Fitting a nanobody to a fish J domain

A histidine stands out in this site on a J domain-containing protein from ray-finned fish (Actinopterygii), because it sits in a loop while the other site residues lie on helices. The binder is a nanobody (VHH), edited one design at a time, and the best design so far is called the reference. All structures and binding effects here are computed, not measured.

Target sequence: MVSEPLYKSKTGYYEILDVVPGATQAQIKTAYYKQSFIYHPDRNAGSDAATVRFSEINEAYTVLGNKALRRKYDRGCG

Starting nanobody: QVQLVESGGGLVQAGGSLRLSCAASGFEDDIPYMYWYRQAPGKEREWVAAISDDERDIEYADSVKGRFTISRDNAKNTVYLQMNSLKPEDTAVYYCYVHDLKDYWGQGTQVTVSA

The two are predicted to dock like this:
Amino acid sequence: MVSEPLYKSKTGYYEILDVVPGATQAQIKTAYYKQSFIYHPDRNAGSDAATVRFSEINEAYTVLGNKALRRKYDRGCG
Amino acid sequence: QVQLVESGGGLVQAGGSLRLSCAASGFEDDIPYMYWYRQAPGKEREWVAAISDDERDIEYADSVKGRFTISRDNAKNTVYLQMNSLKPEDTAVYYCYVHDLKDYWGQGTQVTVSA
Repeated sequence: MVSEPLYKSKTGYYEILDVVPGATQAQIKTAYYKQSFIYHPDRNAGSDAATVRFSEINEAYTVLGNKALRRKYDRGCG
Repeated sequence: QVQLVESGGGLVQAGGSLRLSCAASGFEDDIPYMYWYRQAPGKEREWVAAISDDERDIEYADSVKGRFTISRDNAKNTVYLQMNSLKPEDTAVYYCYVHDLKDYWGQGTQVTVSA
């Protein structure tokens, strides 16, 4: 549970990437790669928790890393 | 078409040094993280090192810390692996890797370290 979300209707994907809803596309890309690195299964001994988190990170970036899909996501939550 | 092309492998005596390169092409943007992996005969592929585009996040597997140095040249979209104090157990095919929604692997370059 996020204690201080900036934009509650969109905290799912933004929270997963550890980035604020106002982030630029460049900031989202940087966050995606950093989170992917942290939770990469090969760096976490194939842990189930890391693998689930890694999958969530990829899903979040599929949407937030694309300007058109991000706009739809932002509108659909607000 | 995304491509990762490794080069610089070869035969070297134990205690020697070798520098690998991986040139990335076909990506639309800069590549924030690039990785090296290796696969020894009869073993599973293992992670070796990773580096971020701003070089602030650099990590190594314990087995290579202090001997290997990862670096990159962003103008060329190329990552390097400087391998010093090489041991026979470093013998492997070395792969360049990028994760960008899916996994992209290079063809590999063979490193053989003789006793």

Numbering runs sequentially along each chain and follows no antibody scheme. Edits always refer to the binder.

1. Problem: The starting design has no reliable pose, so neither P32 in CDR1 nor H99 in CDR3 has known partners. Is a design with P32F and H99Y likely to gain or lose affinity? Solution: It is predicted to lose affinity, and the start remains the reference. The added aromatic bulk yields no dependable pose either, leaving no contacts to explain the loss.

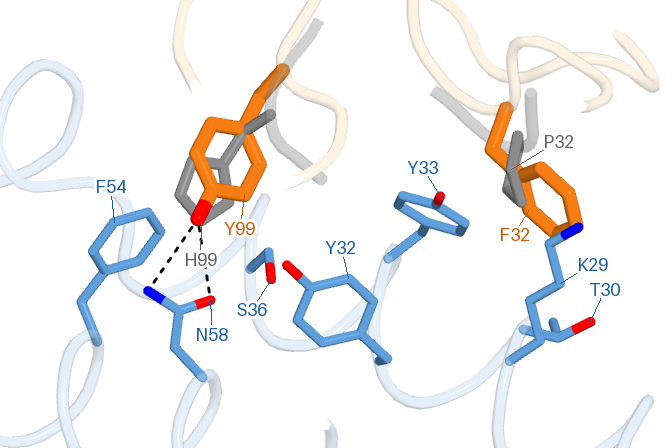
P32F and H99Y are shown with target Y32, Y33, F54 and N58, with old side chains in gray, new ones in orange and target residues in blue. Here and below, any dashes link polar atoms that lie close in one sampled model; the text goes by what most predictions agree on, which may be fewer bonds.

2. Problem: A50M lengthens a CDR2 side chain and D100K reverses a CDR3 charge, both at positions with no established contacts. Which binds more strongly, this design or the reference? Solution: The reference is predicted to, and it stays. The pose is still uncertain, so the decline cannot be traced to either edit.

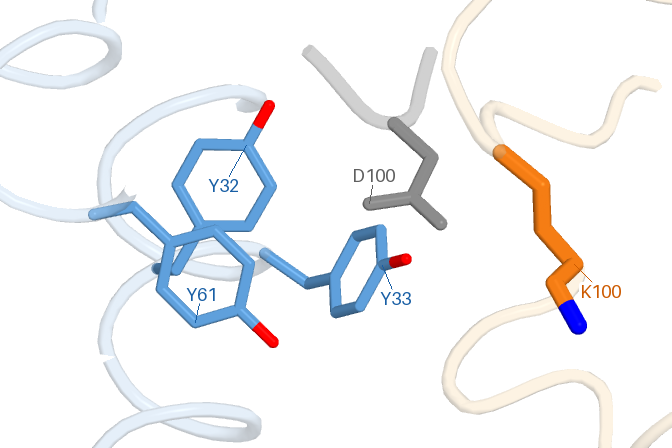
D100K is shown with target Y32, Y33 and Y61.

3. Problem: Y33N replaces a CDR1 tyrosine whose partners are unknown with a small amide. Would it hurt the binder's grip? Solution: No, it is predicted to improve it, and this design becomes the reference. A credible pose appears, in which binder N33 hydrogen-bonds to the backbone of target Y33 and to target S36 while resting against target F37. A short polar side chain probably fits close to the helix, where a ring is awkward.

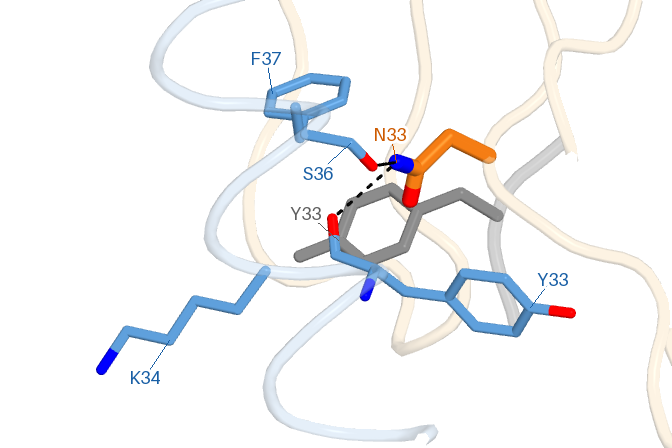
Y33N is shown with target Y33, K34, S36 and F37.

4. Problem: Binder P32 in CDR1 lies against target Y33. Does P32I sacrifice binding strength? Solution: Yes, predicted strength falls, and proline is kept. The model no longer places the binder reliably. Isoleucine is also hydrophobic, so the missing ingredient may be proline's compact ring or its restraint on the loop.

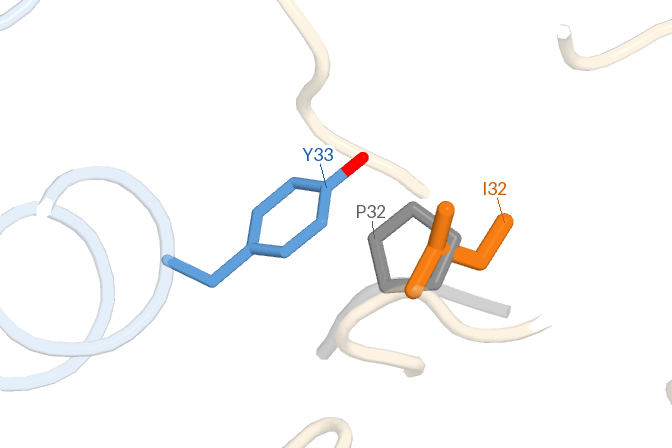
P32I is shown with target Y33.

5. Problem: Binder D30 in CDR1 makes no lasting contact, while D53 in CDR2 touches target Y33. Is a design with D30P and D53Y likely to gain or lose affinity? Solution: A large gain is predicted, and both edits enter the reference. P30 packs against target K29 and Y33, and Y53 covers target T30 and Y33. Binder N33 gains packing with target Y33, as does binder Y35 with target F37. Binder D29 trades its salt bridge to target K29 for a backbone hydrogen bond, and binder L101 leaves target N58. Rings probably suit this surface better than carboxylates, though the credit cannot be divided between the edits.

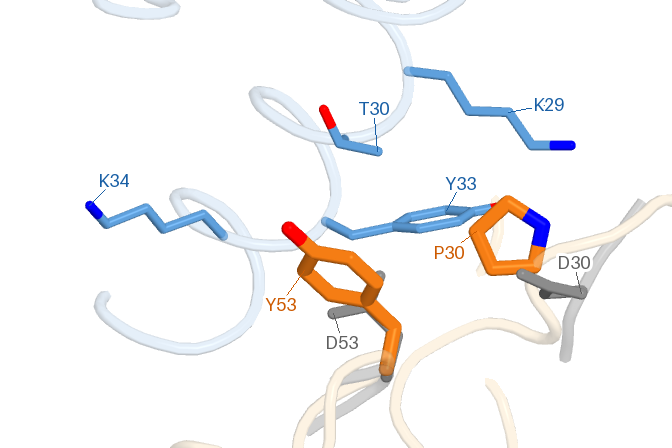
D30P and D53Y are shown with target K29, T30, Y33 and K34.

6. Problem: Binder E28 in CDR1 grazes target K29. L101 in CDR3 makes a backbone hydrogen bond to target Y32 and sits against target Y61 and T62. Which binds more strongly, a design with E28D and L101F or the reference? Solution: The reference is predicted to be far stronger, so neither edit is kept. D28 and F101 retain the same partners as before, so the contacts do not explain the drop.

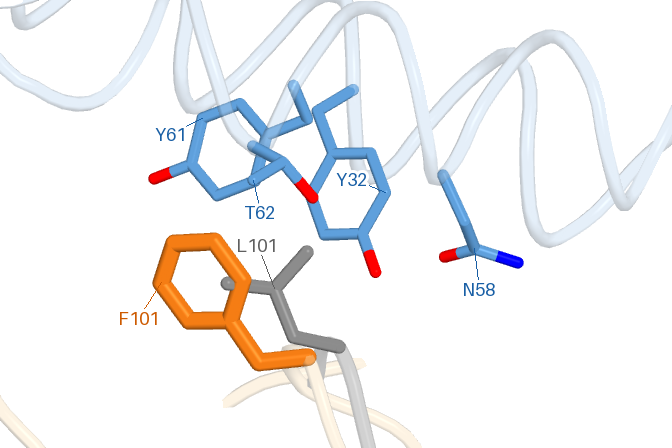
L101F is shown with target Y32, N58, Y61 and T62.

7. Problem: Binder N33 hydrogen-bonds to the backbone of target Y33 and nestles against that residue and target F37. Would N33W hurt the binder's grip? Solution: Yes, it is predicted to weaken binding greatly, and asparagine stays. No trustworthy pose remains. The indole is probably too large to take the amide's place beside the helix.

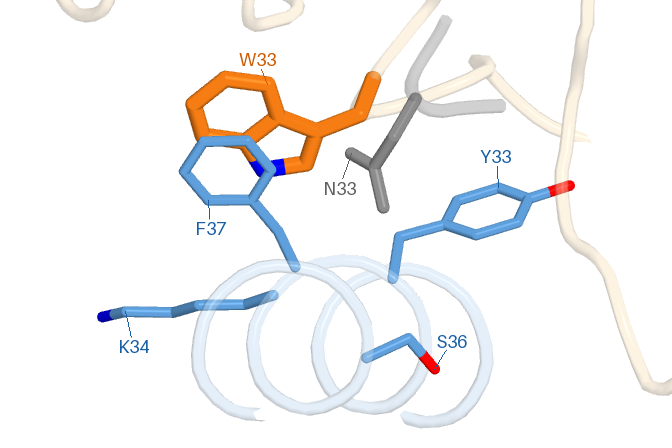
N33W is shown with target Y33, K34, S36 and F37.

8. Problem: Binder N33 bonds to the backbone of target Y33, and both it and A50 in CDR2 touch target F37. Do N33F and A50L together sacrifice binding strength? Solution: Yes, a large loss is predicted, and the reference holds. The pose becomes unreliable. Phenylalanine cannot supply the side-chain hydrogen bond, and both edits may crowd target F37, so either could be responsible.

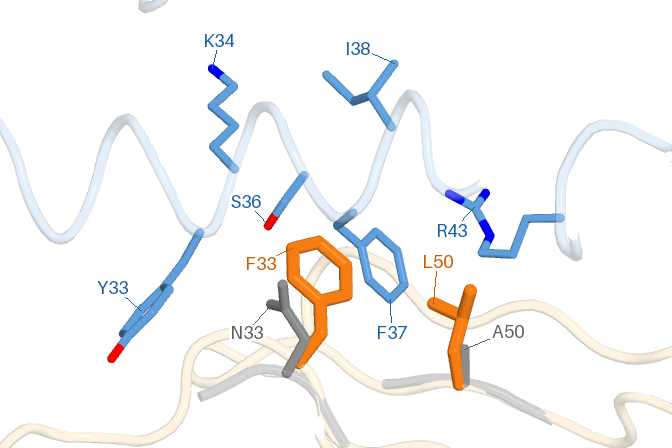
N33F and A50L, with the variant laid onto the earlier design's pose, are shown near target Y33, S36, F37 and R43.

9. Problem: Binder Y53 in CDR2 spans target T30 and Y33. Is the Y53Q design likely to gain or lose affinity? Solution: It is predicted to lose a great deal, so tyrosine remains. Q53 touches target Y33 but misses T30. Binder D29 loses its backbone bond to target K29, H99 leaves target N58, and L101 shifts from target T62 to N58. A regained hydrogen bond from binder N33 to target S36 does not make up the difference. The broad ring seems to seat the binder in a way a flexible amide cannot.

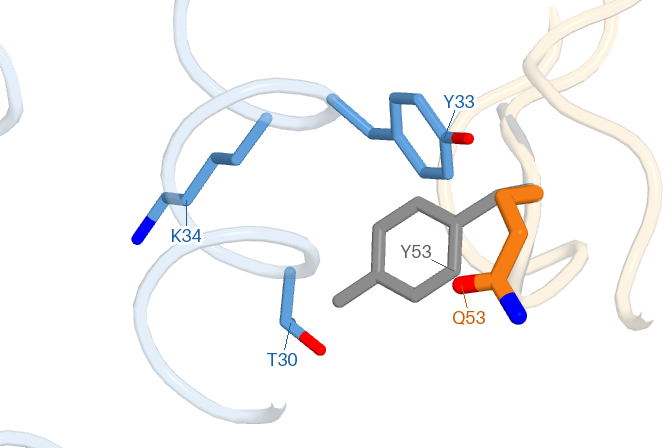
Y53Q is shown with target T30, Y33 and K34.

10. Problem: In CDR3, D100 touches and hydrogen-bonds to target Y33, while L101 bonds through its backbone to target Y32 and contacts target Y61 and T62. Which binds more strongly, a design with D100F and L101V or the reference? Solution: Neither, as they look equivalent in the prediction, and the reference stays. F100 gives up the hydrogen bond but lies against target Y32, Y33 and Y61. V101 keeps the backbone bond and target Y61 but loses T62. Binder P30 gains a backbone bond to target Y33, while binder N33 stops packing against it. The new aromatic contacts may offset the losses.

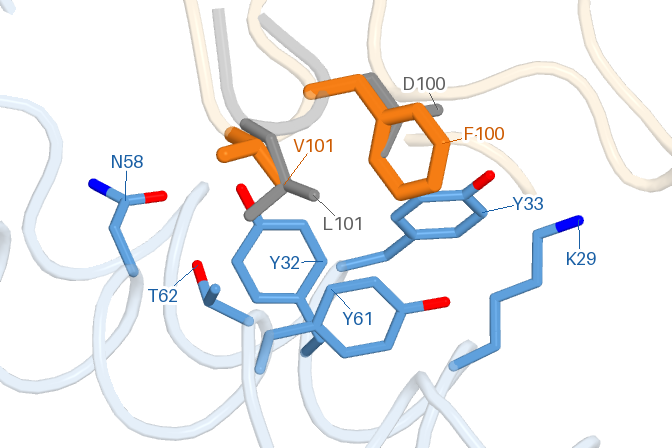
D100F and L101V are shown with target Y32, Y33, Y61 and T62.

11. Problem: Binder Y35 in CDR1 presses against target F37, H40 and R43. Would Y35S hurt the binder's grip? Solution: No, it is predicted to improve it, and this design becomes the reference. S35 only brushes target R43, but binder A50 now reaches R43 and binder E59 meets target F37. Binder H99 loses packing with target N58, as does L101 with target T62. Removing the ring probably lets CDR2 settle closer, which suggests that a residue can touch the target extensively and still be in the way.

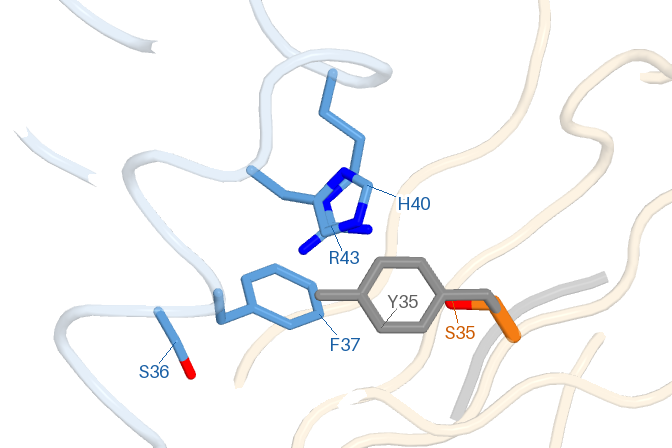
Y35S is shown with target S36, F37, H40 and R43.

12. Problem: Binder A50 lies against target F37 and R43, and D100 touches and hydrogen-bonds to target Y33. Do A50Y and D100L together sacrifice binding strength? Solution: Yes, predicted strength drops sharply, and both are discarded. The model finds no convincing pose. Design 10 tolerates a hydrophobic residue at position 100, so crowding at position 50 is the likelier cause, though this pair cannot establish that.

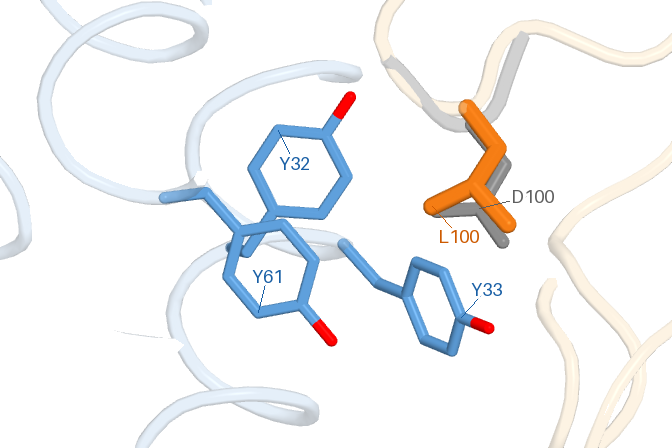
D100L is shown with target Y32, Y33 and Y61.

13. Problem: A50W acts alone on the CDR2 alanine that touches target F37 and R43. Is it likely to gain or lose affinity? Solution: A large loss is predicted, and alanine stays. W50 keeps target F37 but loses R43. Binder W47 also parts from target R43, and binder S52 from target F37. The indole probably props the surfaces apart, consistent with the poorer predictions for the paired designs carrying methionine, leucine or tyrosine here.

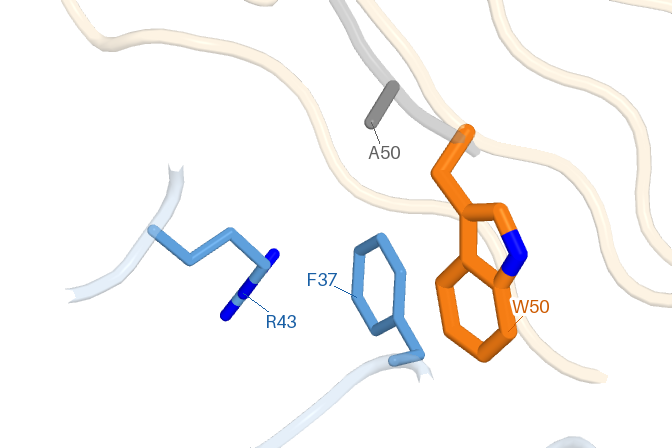
A50W is shown with target F37 and R43.

14. Problem: N33Y restores the starting tyrosine in place of the asparagine that bonds to the backbone of target Y33 and packs with target Y33 and F37. Which binds more strongly, this design or the reference? Solution: The reference is predicted to, by a wide margin, and it is retained. The tyrosine touches target Y33 and K34 but loses the hydrogen bond and F37. Binder E28, D29 and P30 all lose their hold on target K29, suggesting that the ring displaces CDR1.

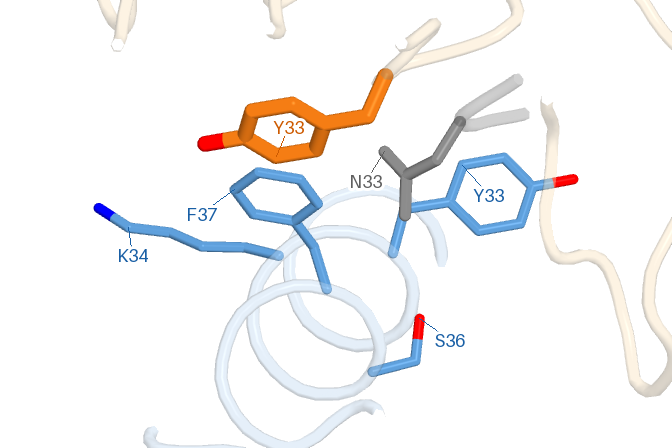
N33Y is shown with target Y33, K34, S36 and F37.

15. Problem: Binder I31 in CDR1 has no consistent partner on the target. Would I31F hurt the binder's grip? Solution: No, binding is expected to hold steady, and the reference is unchanged. F31 only skims target Y33, so this position probably lies too far out to contribute much.

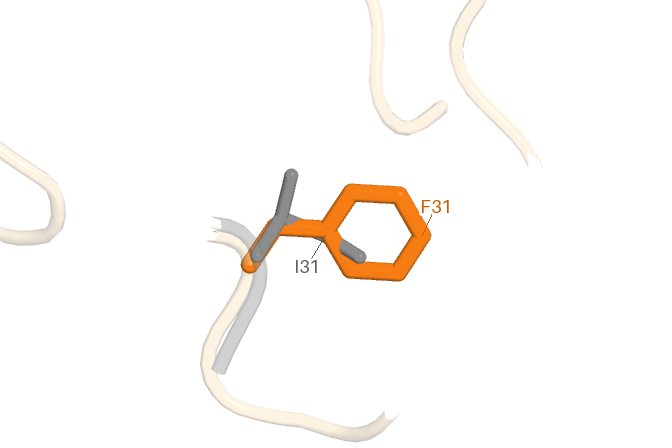
I31F is shown, with no target residue close enough to be drawn.

16. Problem: Binder D57 in CDR2 rests against target F37. Does D57T sacrifice binding strength? Solution: No, predicted strength is preserved, but without a gain the edit is not adopted. T57 makes the same contact, which apparently does not need a negative charge.

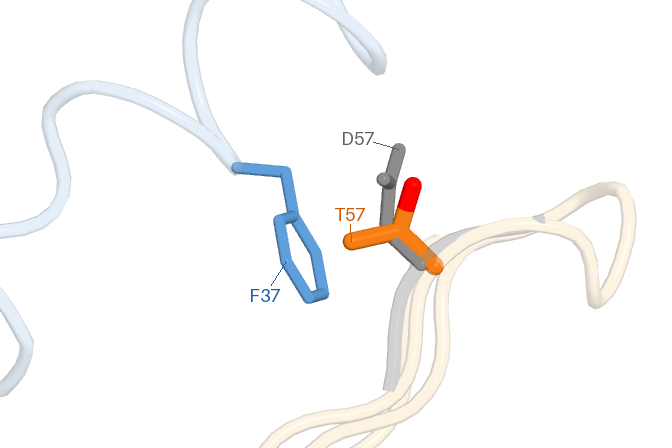
D57T is shown with target F37.

The best design overall is design 11, carrying D30P, Y33N, Y35S and D53Y. It is predicted to bind far better than the start, with a confidently modelled interface.

Final nanobody: QVQLVESGGGLVQAGGSLRLSCAASGFEDPIPNMSWYRQAPGKEREWVAAISYDERDIEYADSVKGRFTISRDNAKNTVYLQMNSLKPEDTAVYYCYVHDLKDYWGQGTQVTVSA

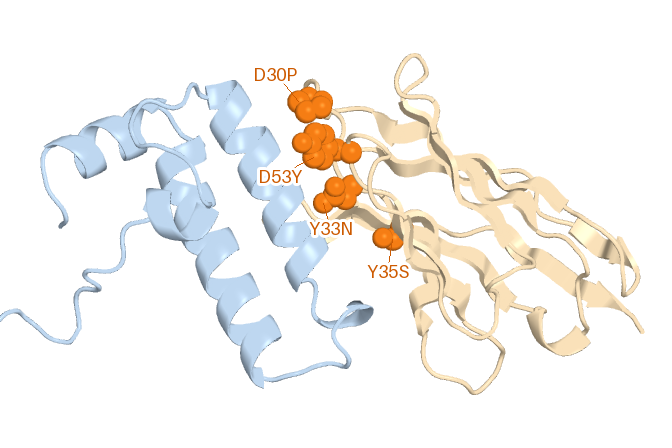
The whole final complex is shown with the target in pale blue, the binder in pale orange and the side chains that differ from the start as orange spheres.

The predictions favor a binder that surrounds target Y33 and F37 closely. Binder P30, P32 and Y53 pack around target Y33, while the backbone of E28 and D29 holds target K29. Position 33 favors a small amide that can bond to the helix backbone, and position 53 favors tyrosine over glutamine. Near target F37 and R43, small side chains at binder positions 35 and 50 appear to make room for W47, S52 and E59, the last forming a salt bridge with R43.

In the model, binder Y37 and Y97 hydrogen-bond to target D42 and H40 respectively, though neither is varied here. CDR3 adds hydrogen bonds from H99 to target Y32 and N58, from D100 to target Y33, and from the L101 backbone to target Y32. Positions 31 and 57 tolerate the changes tried, as does the pair D100F and L101V. The predictions argue against aromatic rings at binder positions 33 and 35, bulk at 50, replacing P32 with isoleucine, and combining E28D with L101F.